The binder covers a mostly helical patch of a Pseudoalteromonas histidine phosphatase family protein, where leucine and isoleucine side chains lie among charged and polar groups. All structures and binding outcomes here come from computation, not measurement.

Target sequence: MMMEILYVRHGETSYSRKNLFMGRKNLPILMQKKDEFLATIKAVINFSPEIVICSPLLRAKQSLEVLNVDIKPVFTSLLLERDFGNYESMPKTPYNRQSLEKDPSVESLESIHLRVKKFIYLLQKKPSPTLVVGHSGFYKILKTYALNKDSVKNEILPAGFSKLAF

Starting binder, 67 residues: VSDETADRMIRLLARLRERAGAPPEESALGQLRSRRAFRREAAREVAPLVDVMTDGDVREFVAILDA

Computed backbone of the complex, before any changes:
Amino acid sequence: MMMEILYVRHGETSYSRKNLFMGRKNLPILMQKKDEFLATIKAVINFSPEIVICSPLLRAKQSLEVLNVDIKPVFTSLLLERDFGNYESMPKTPYNRQSLEKDPSVESLESIHLRVKKFIYLLQKKPSPTLVVGHSGFYKILKTYALNKDSVKNEILPAGFSKLAF
Amino acid sequence: VSDETADRMIRLLARLRERAGAPPEESALGQLRSRRAFRREAAREVAPLVDVMTDGDVREFVAILDA
Repeated sequence: MMMEILYVRHGETSYSRKNLFMGRKNLPILMQKKDEFLATIKAVINFSPEIVICSPLLRAKQSLEVLNVDIKPVFTSLLLERDFGNYESMPKTPYNRQSLEKDPSVESLESIHLRVKKFIYLLQKKPSPTLVVGHSGFYKILKTYALNKDSVKNEILPAGFSKLAF
Repeated sequence: VSDETADRMIRLLARLRERAGAPPEESALGQLRSRRAFRREAAREVAPLVDVMTDGDVREFVAILDA
């Protein structure tokens, strides 16, 4: 049976506007920009989730609150943003994007692939429509495992969404 | 979207607001269960018309759920 999720990227933070790496820094969303979620609220209504899984980082929790879904969420560290180590708070320049892959303080691509595979395994144990609230770094790896690649968004804007099948 | 379809959304939201104001259960547990049931039913009822919801309709819907 095909497993479907609606993946929501947390709302905009102060670092989004500055184009800085967030990583594990526990930043809040910009509450004055809640209207960025209006299209995603419609998508959640249409999707009719039965399960909610959310990253434990504050920005994900706050985004879930804005979505106003009446389902008790399950929080998991599997959904944490990529740990950017020493690159936290640094500008997302082409140079920094290349150099961070060589920094041992940064979570390796292998590590995030393993977390993604574990997450997909957990999803498949209970194949119910699942709302997932998470981060762009995790999404970039998660989407590579999707069965519906032709319709999966390459990027999700803050407060945006993508539907994935596994 | 047709004027008729837009009017259906407006009337649906009006009915939902009226239902949100119905007398609550007397017990705290009954009140919690009633609000959870209402919120789930409201989402299910709006879903067929979700494509015609304006930004204002979405804000009104959220306000109804928070009422």

Residues belong to the binder unless marked as the target's.

## Variant 1

Arg36 rests on target Asp70, Ala47 grazes target Ile45, Met53 packs against target Lys42 with a backbone hydrogen bond, and Asp66 hydrogen-bonds to target Asn68. Is swapping Arg36 to Ala, Ala47 to Tyr, Met53 to Gln and Asp66 to Gln beneficial, detrimental or neutral?

Result: Strongly detrimental to predicted binding. No reliable bound structure emerges, and no single swap can be blamed.

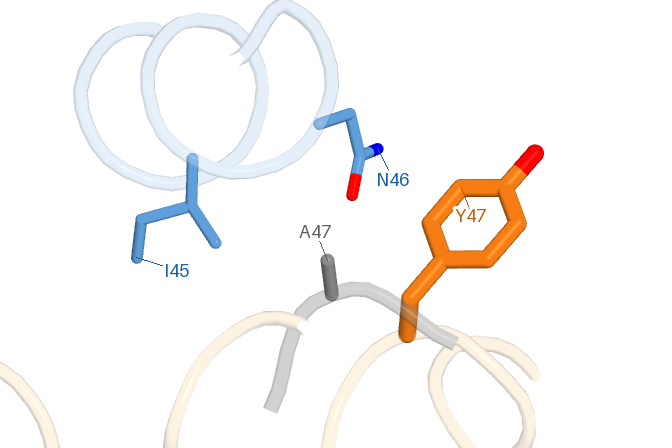
Ala47 to Tyr beside target Ile45 and Asn46, with the old side chain gray, the new one orange and target residues blue. Each close-up shows one of several predicted models, with close polar atoms joined by dashes; the description keeps to bonds found in a majority of the models.

## Variant 2

Ala43 brushes target Ile45, while Val58 in helix 3 nestles against target Leu38, Ile41 and Lys42. What is the verdict on Ala43 to Leu with Val58 to Ser?

Result: Predicted to be very detrimental, with no dependable pose. Small, polar serine may cover the hydrophobic patch poorly, though the leucine could also contribute.

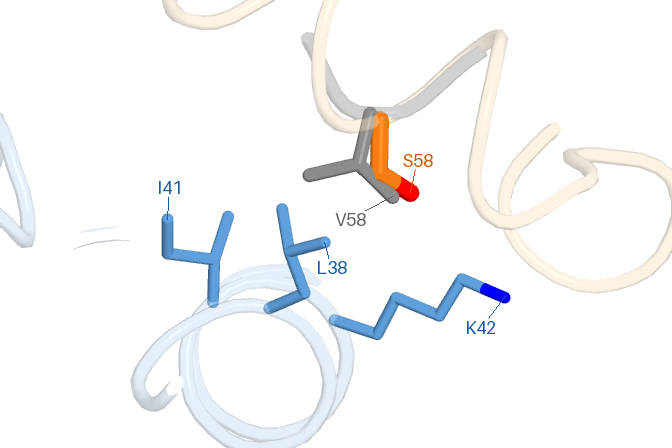
Val58 to Ser beside target Leu38, Ile41 and Lys42.

## Variant 3

Loop residue Gly30 has no lasting target contact, and Ala43 in helix 2 just reaches target Ile45. With Gly30 to Arg and Ala43 to Pro, would the binder hold more firmly?

Result: Yes, more firmly in the prediction, and both swaps carry forward. Neither residue gains contacts, but Val62 now meets target Ile41, while Val50 and Met53 stop packing against target Lys42. The helices may settle differently, through either swap.

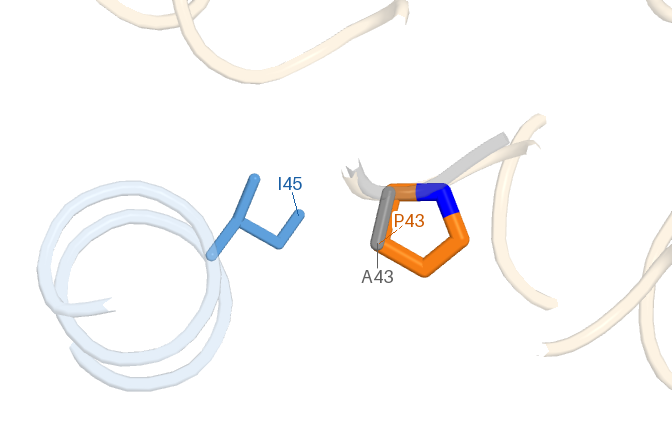
Ala43 to Pro beside target Ile45.

## Variant 4

Arg59 forms a salt bridge with target Asp35 and leans on target Leu38, while Val62 covers target Ile41. Is Arg59 to Tyr with Val62 to Gln beneficial, detrimental or neutral?

Result: Highly detrimental in the model, which cannot place the binder reliably. Tyrosine cannot keep the charge pair, and glutamine probably suits isoleucine less well than valine does.

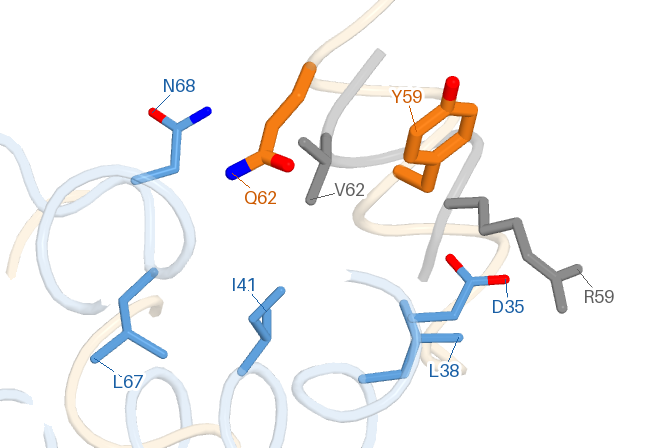
Arg59 to Tyr and Val62 to Gln, overlaid on the earlier pose near target Asp35, Leu38 and Ile41.

## Variant 5

Loop residue Met53 retains its backbone hydrogen bond to target Lys42, and Arg59 pairs with target Asp35. What is the verdict on Met53 to Glu with Arg59 to Asn?

Result: Predicted binding falls sharply, leaving no trustworthy pose. Losing the salt bridge is a plausible cause, although the glutamate may share responsibility.

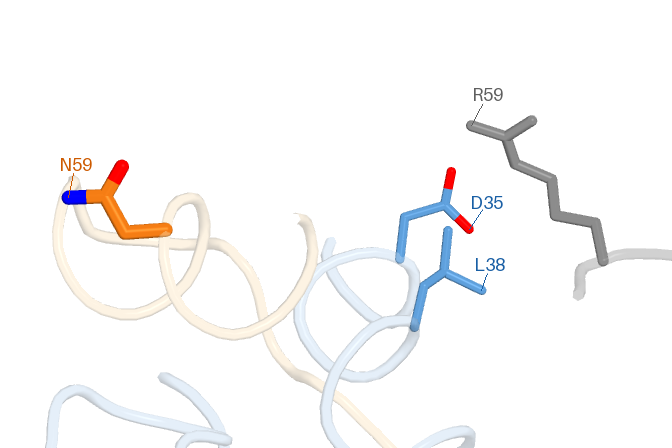
Arg59 to Asn, overlaid on the earlier pose near target Asp35 and Leu38.

## Variant 6

Loop residue Ala22 lacks a steady target partner, while Asp66 in helix 3 hydrogen-bonds to target Asn68. Would Ala22 to Arg and Asp66 to Arg tighten the hold?

Result: Yes, the modelled hold is firmer, and both swaps are kept. Arg22 stays unengaged, Arg66 hydrogen-bonds to the backbone of target Glu65, and Arg39 gains a salt bridge with target Asp70. These gains may outweigh Arg66's closeness to the like-charged target Lys34.

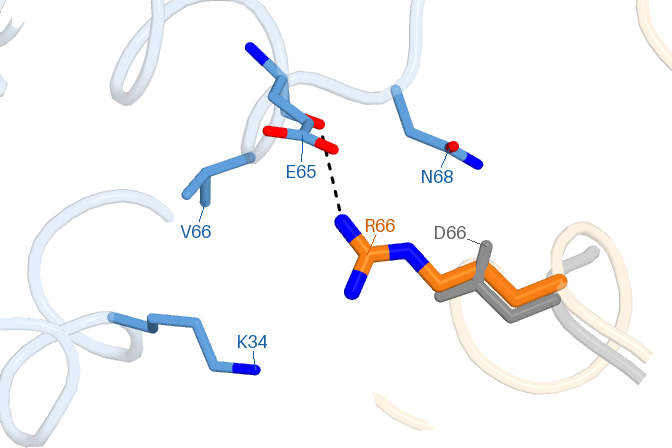
Asp66 to Arg beside target Lys34, Glu65 and Asn68.

## Variant 7

Ala47 now sits against target Ile45, and Asp55 against target Leu38. Is Ala47 to Phe with Asp55 to Ile beneficial, detrimental or neutral?

Result: Severely detrimental by prediction, with the binder's placement uncertain. The rigid ring may fit poorly, or helix 3 may miss an aspartate, which often stabilizes a helix's beginning.

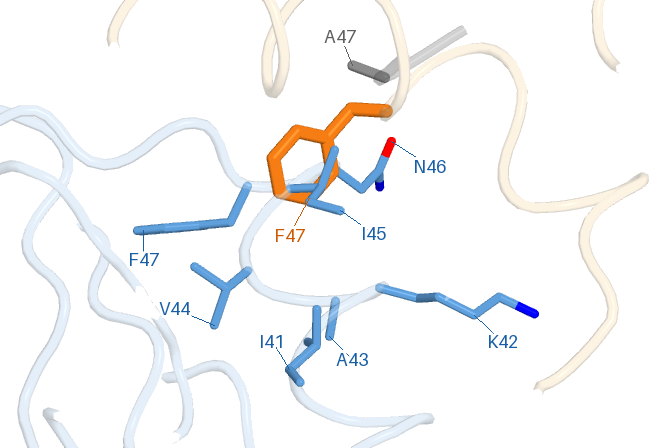
Ala47 to Phe, overlaid on the earlier pose near target Lys42, Ile45 and Asn46.

## Variant 8

Ala47 contacts target Ile45, whereas Gly56 in helix 3 has no consistent contact. What is the verdict on Ala47 to Arg with Gly56 to Ala?

Result: Computed to be far worse than the best design so far. Without a credible pose, contacts cannot explain why the pair fails in this sequence.

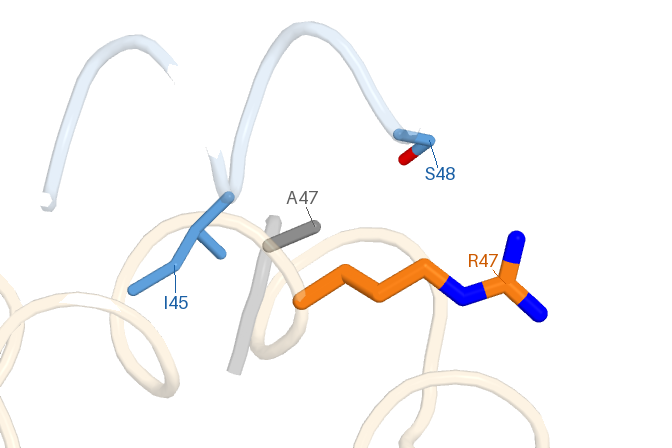
Ala47 to Arg, overlaid on the earlier pose near target Ile45 and Ser48.

## Variant 9

Arg39 hydrogen-bonds to target Asn68 and pairs with target Asp70, Ala47 touches target Ile45, and Arg22 and Gly56 lack steady contacts. Would Arg22 to Val, Arg39 to Ala, Ala47 to Arg and Gly56 to Ala strengthen the grip?

Result: Yes, the predicted grip is stronger, and all four carry forward. Arg47 lies along target Ile45 and Asn46, hydrogen-bonding to the latter's backbone and to target Ser48. Ala39 keeps only its packing against target Asp70, and Val22 and Ala56 remain unengaged.

Arginine's long stem and polar tip seem suited to this edge of the hydrophobic patch. Yet variant 8 shows that the gain needs the swap at 22, at 39 or both, perhaps to offset added positive charge.

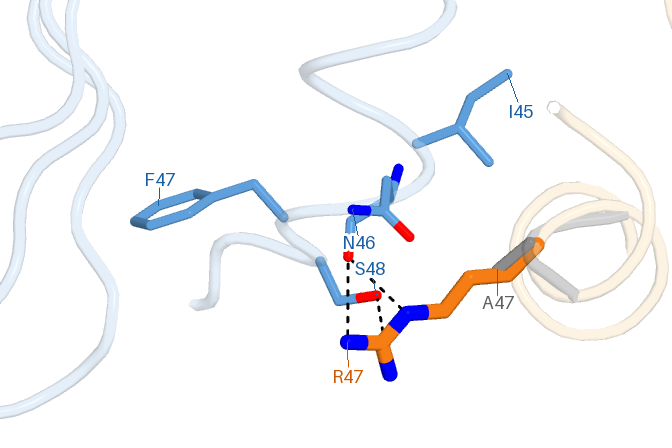
Ala47 to Arg beside target Ile45, Asn46 and Ser48.

## Variant 10

Neither Ala6 in helix 1 nor loop residue Glu25 steadily contacts the target. Is Ala6 to Val with Glu25 to Arg beneficial, detrimental or neutral?

Result: Neutral for predicted binding, probably because both remain outside the interface. Neither is kept.

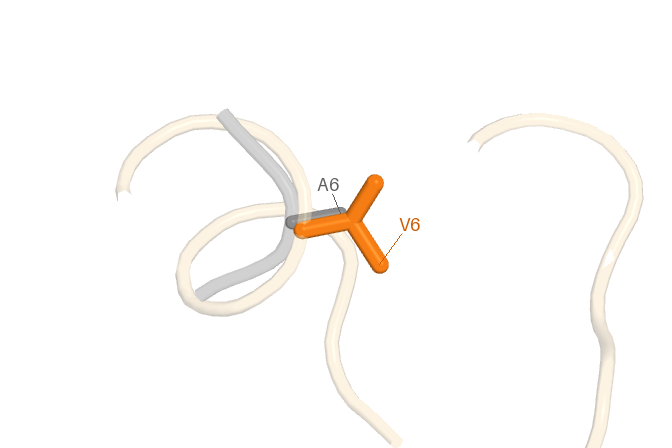
Ala6 to Val, with no target residue near enough to draw.

## Variant 11

Pro43 skims target Ile45, while Glu26, Arg30 and Ala56 have no regular target partners. What is the verdict on Glu26 to Arg, Arg30 to Gly, Pro43 to Ala and Ala56 to Gly?

Result: Very detrimental in the prediction, which their unchanged contacts do not explain. Three swaps undo earlier retained changes, so the binder's own shape or stiffness may matter.

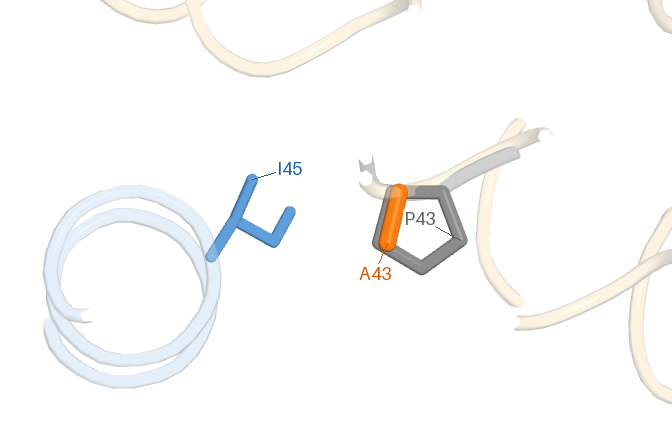
Pro43 to Ala beside target Ile45.

## Variant 12

Val62 rests on target Ile41, and Leu65 lightly touches target Asn68. Would Val62 to Trp and Leu65 to Phe give a firmer hold?

Result: No, a much weaker one is expected, and no convincing complex forms. The aromatic rings may be too bulky for helix 3 to lie against the target.

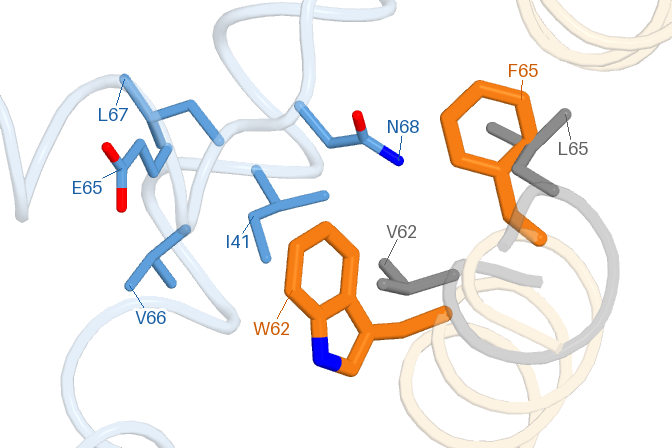
Val62 to Trp and Leu65 to Phe near target Ile41 and Asn68.

## Variant 13

Pro43 grazes target Ile45, and Arg47 engages target Ile45, Asn46 and Ser48. Is Pro43 to Trp with Arg47 to Glu beneficial, detrimental or neutral?

Result: Strongly detrimental as modelled, with no reliable placement. Glutamate cannot donate arginine's hydrogen bonds, and tryptophan may crowd the interface.

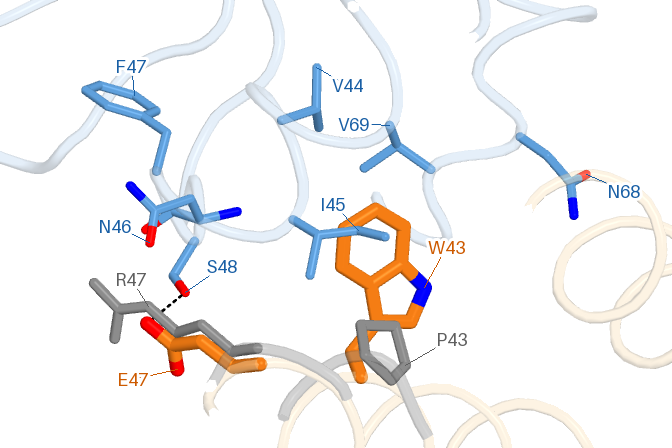
Arg47 to Glu and Pro43 to Trp near target Ile45, Asn46 and Ser48.

## Variant 14

Met53 makes a backbone hydrogen bond to target Lys42, and Phe61 covers target Ile45. What is the verdict on Met53 to Asn with Phe61 to Glu?

Result: A large predicted loss, with the pose unresolved. Replacing a hydrophobic ring with a charge probably disrupts packing, though its effect cannot be separated from the loop swap.

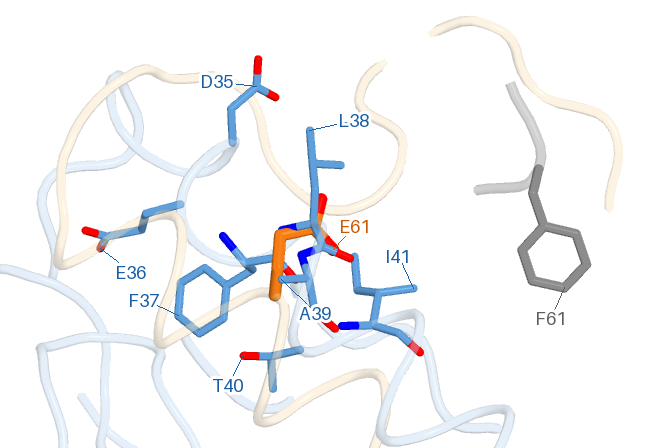
Phe61 to Glu, overlaid on the earlier pose near target Leu38 and Ile41.

## Variant 15

Val62 contacts target Ile41, while Arg66 hydrogen-bonds to target Asn68 and the backbone of target Glu65. Would Val62 to Ala and Arg66 to Lys make the binder hold more firmly?

Result: No, less firmly by prediction. Ala62 loses target Ile41 and merely brushes target Asn68, while Lys66 only grazes arginine's former partners. This suggests that positive charge alone does not preserve those bonds, although either swap could cause the decline.

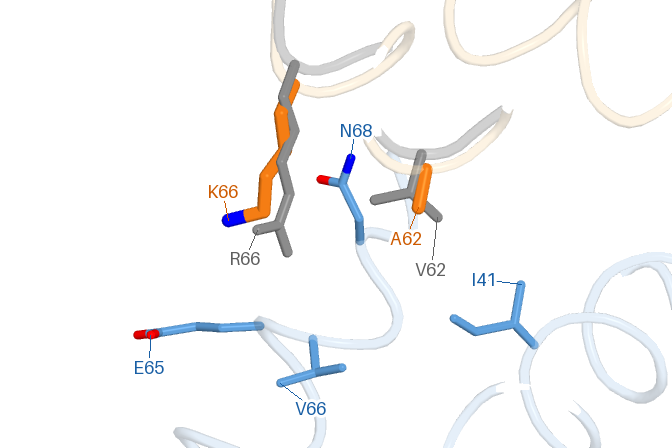
Arg66 to Lys and Val62 to Ala near target Ile41, Glu65 and Asn68.

## Variant 16

Arg47 bonds to target Asn46 and Ser48, Arg59 to target Asp35, and Arg66 to target Glu65 and Asn68; Leu65 skims target Asn68. Is swapping Arg47 to Lys, Arg59 to Asn, Leu65 to Phe and Arg66 to Tyr beneficial, detrimental or neutral?

Result: Highly detrimental to computed binding, with no dependable pose. Removing three arginines probably strips away several polar anchors at once.

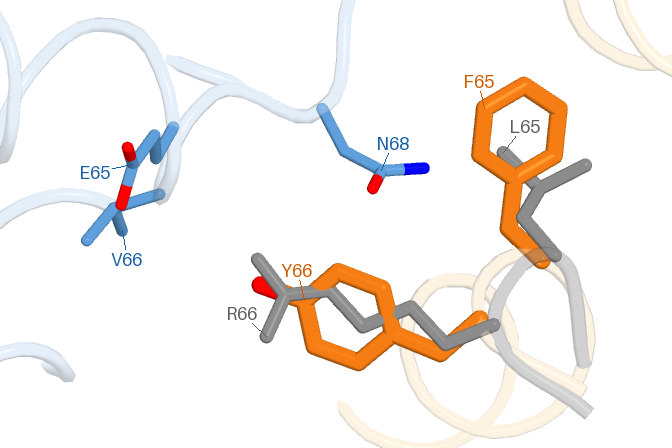
Arg66 to Tyr and Leu65 to Phe, overlaid on the earlier pose near target Glu65, Val66 and Asn68.

## What the target wants

Variant 9 is the best overall, with a confidently modelled interface and far better predicted binding than the start. Its new residues are Val22, Arg30, Ala39, Pro43, Arg47, Ala56 and Arg66.

Final sequence: VSDETADRMIRLLARLRERAGVPPEESALRQLRSRRAFAREAPREVRPLVDVMTDADVREFVAILRA

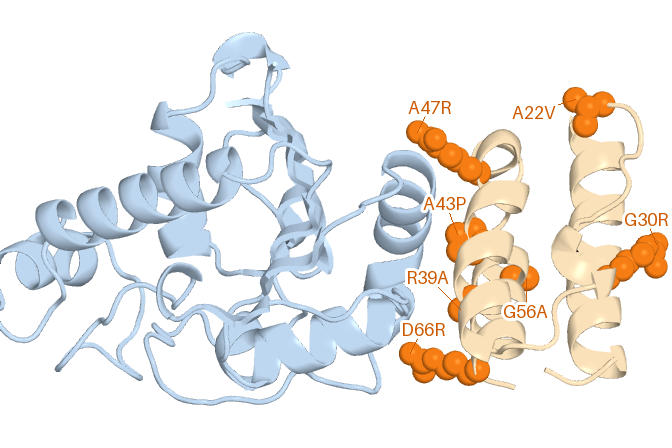
The final complex, with the target pale blue, the binder pale orange and side chains that differ from the start as orange spheres.

The predictions favor a hydrophobic center built from helices 2 and 3: Val46, Val50 and Phe61 on target Ile45, Val58 on target Leu38 and Ile41, and Val62 on target Ile41. Asp55 adds packing against target Leu38, and Met53 a backbone hydrogen bond to target Lys42.

Around that center they favor arginines, at 40 and 59 for salt bridges with target Asp70 and Asp35, and at 47 and 66 for hydrogen bonds. Arg47 succeeds only alongside Val22 and Ala39. Arg30 and Pro43 also seem worth keeping despite little direct contact.

They disfavor variants with polar residues at 58, 61 or 62, much larger or smaller side chains at 62, aromatic rings at 47, or replacements for Arg59. Because these swaps all come in combinations, each individual warning is an inference.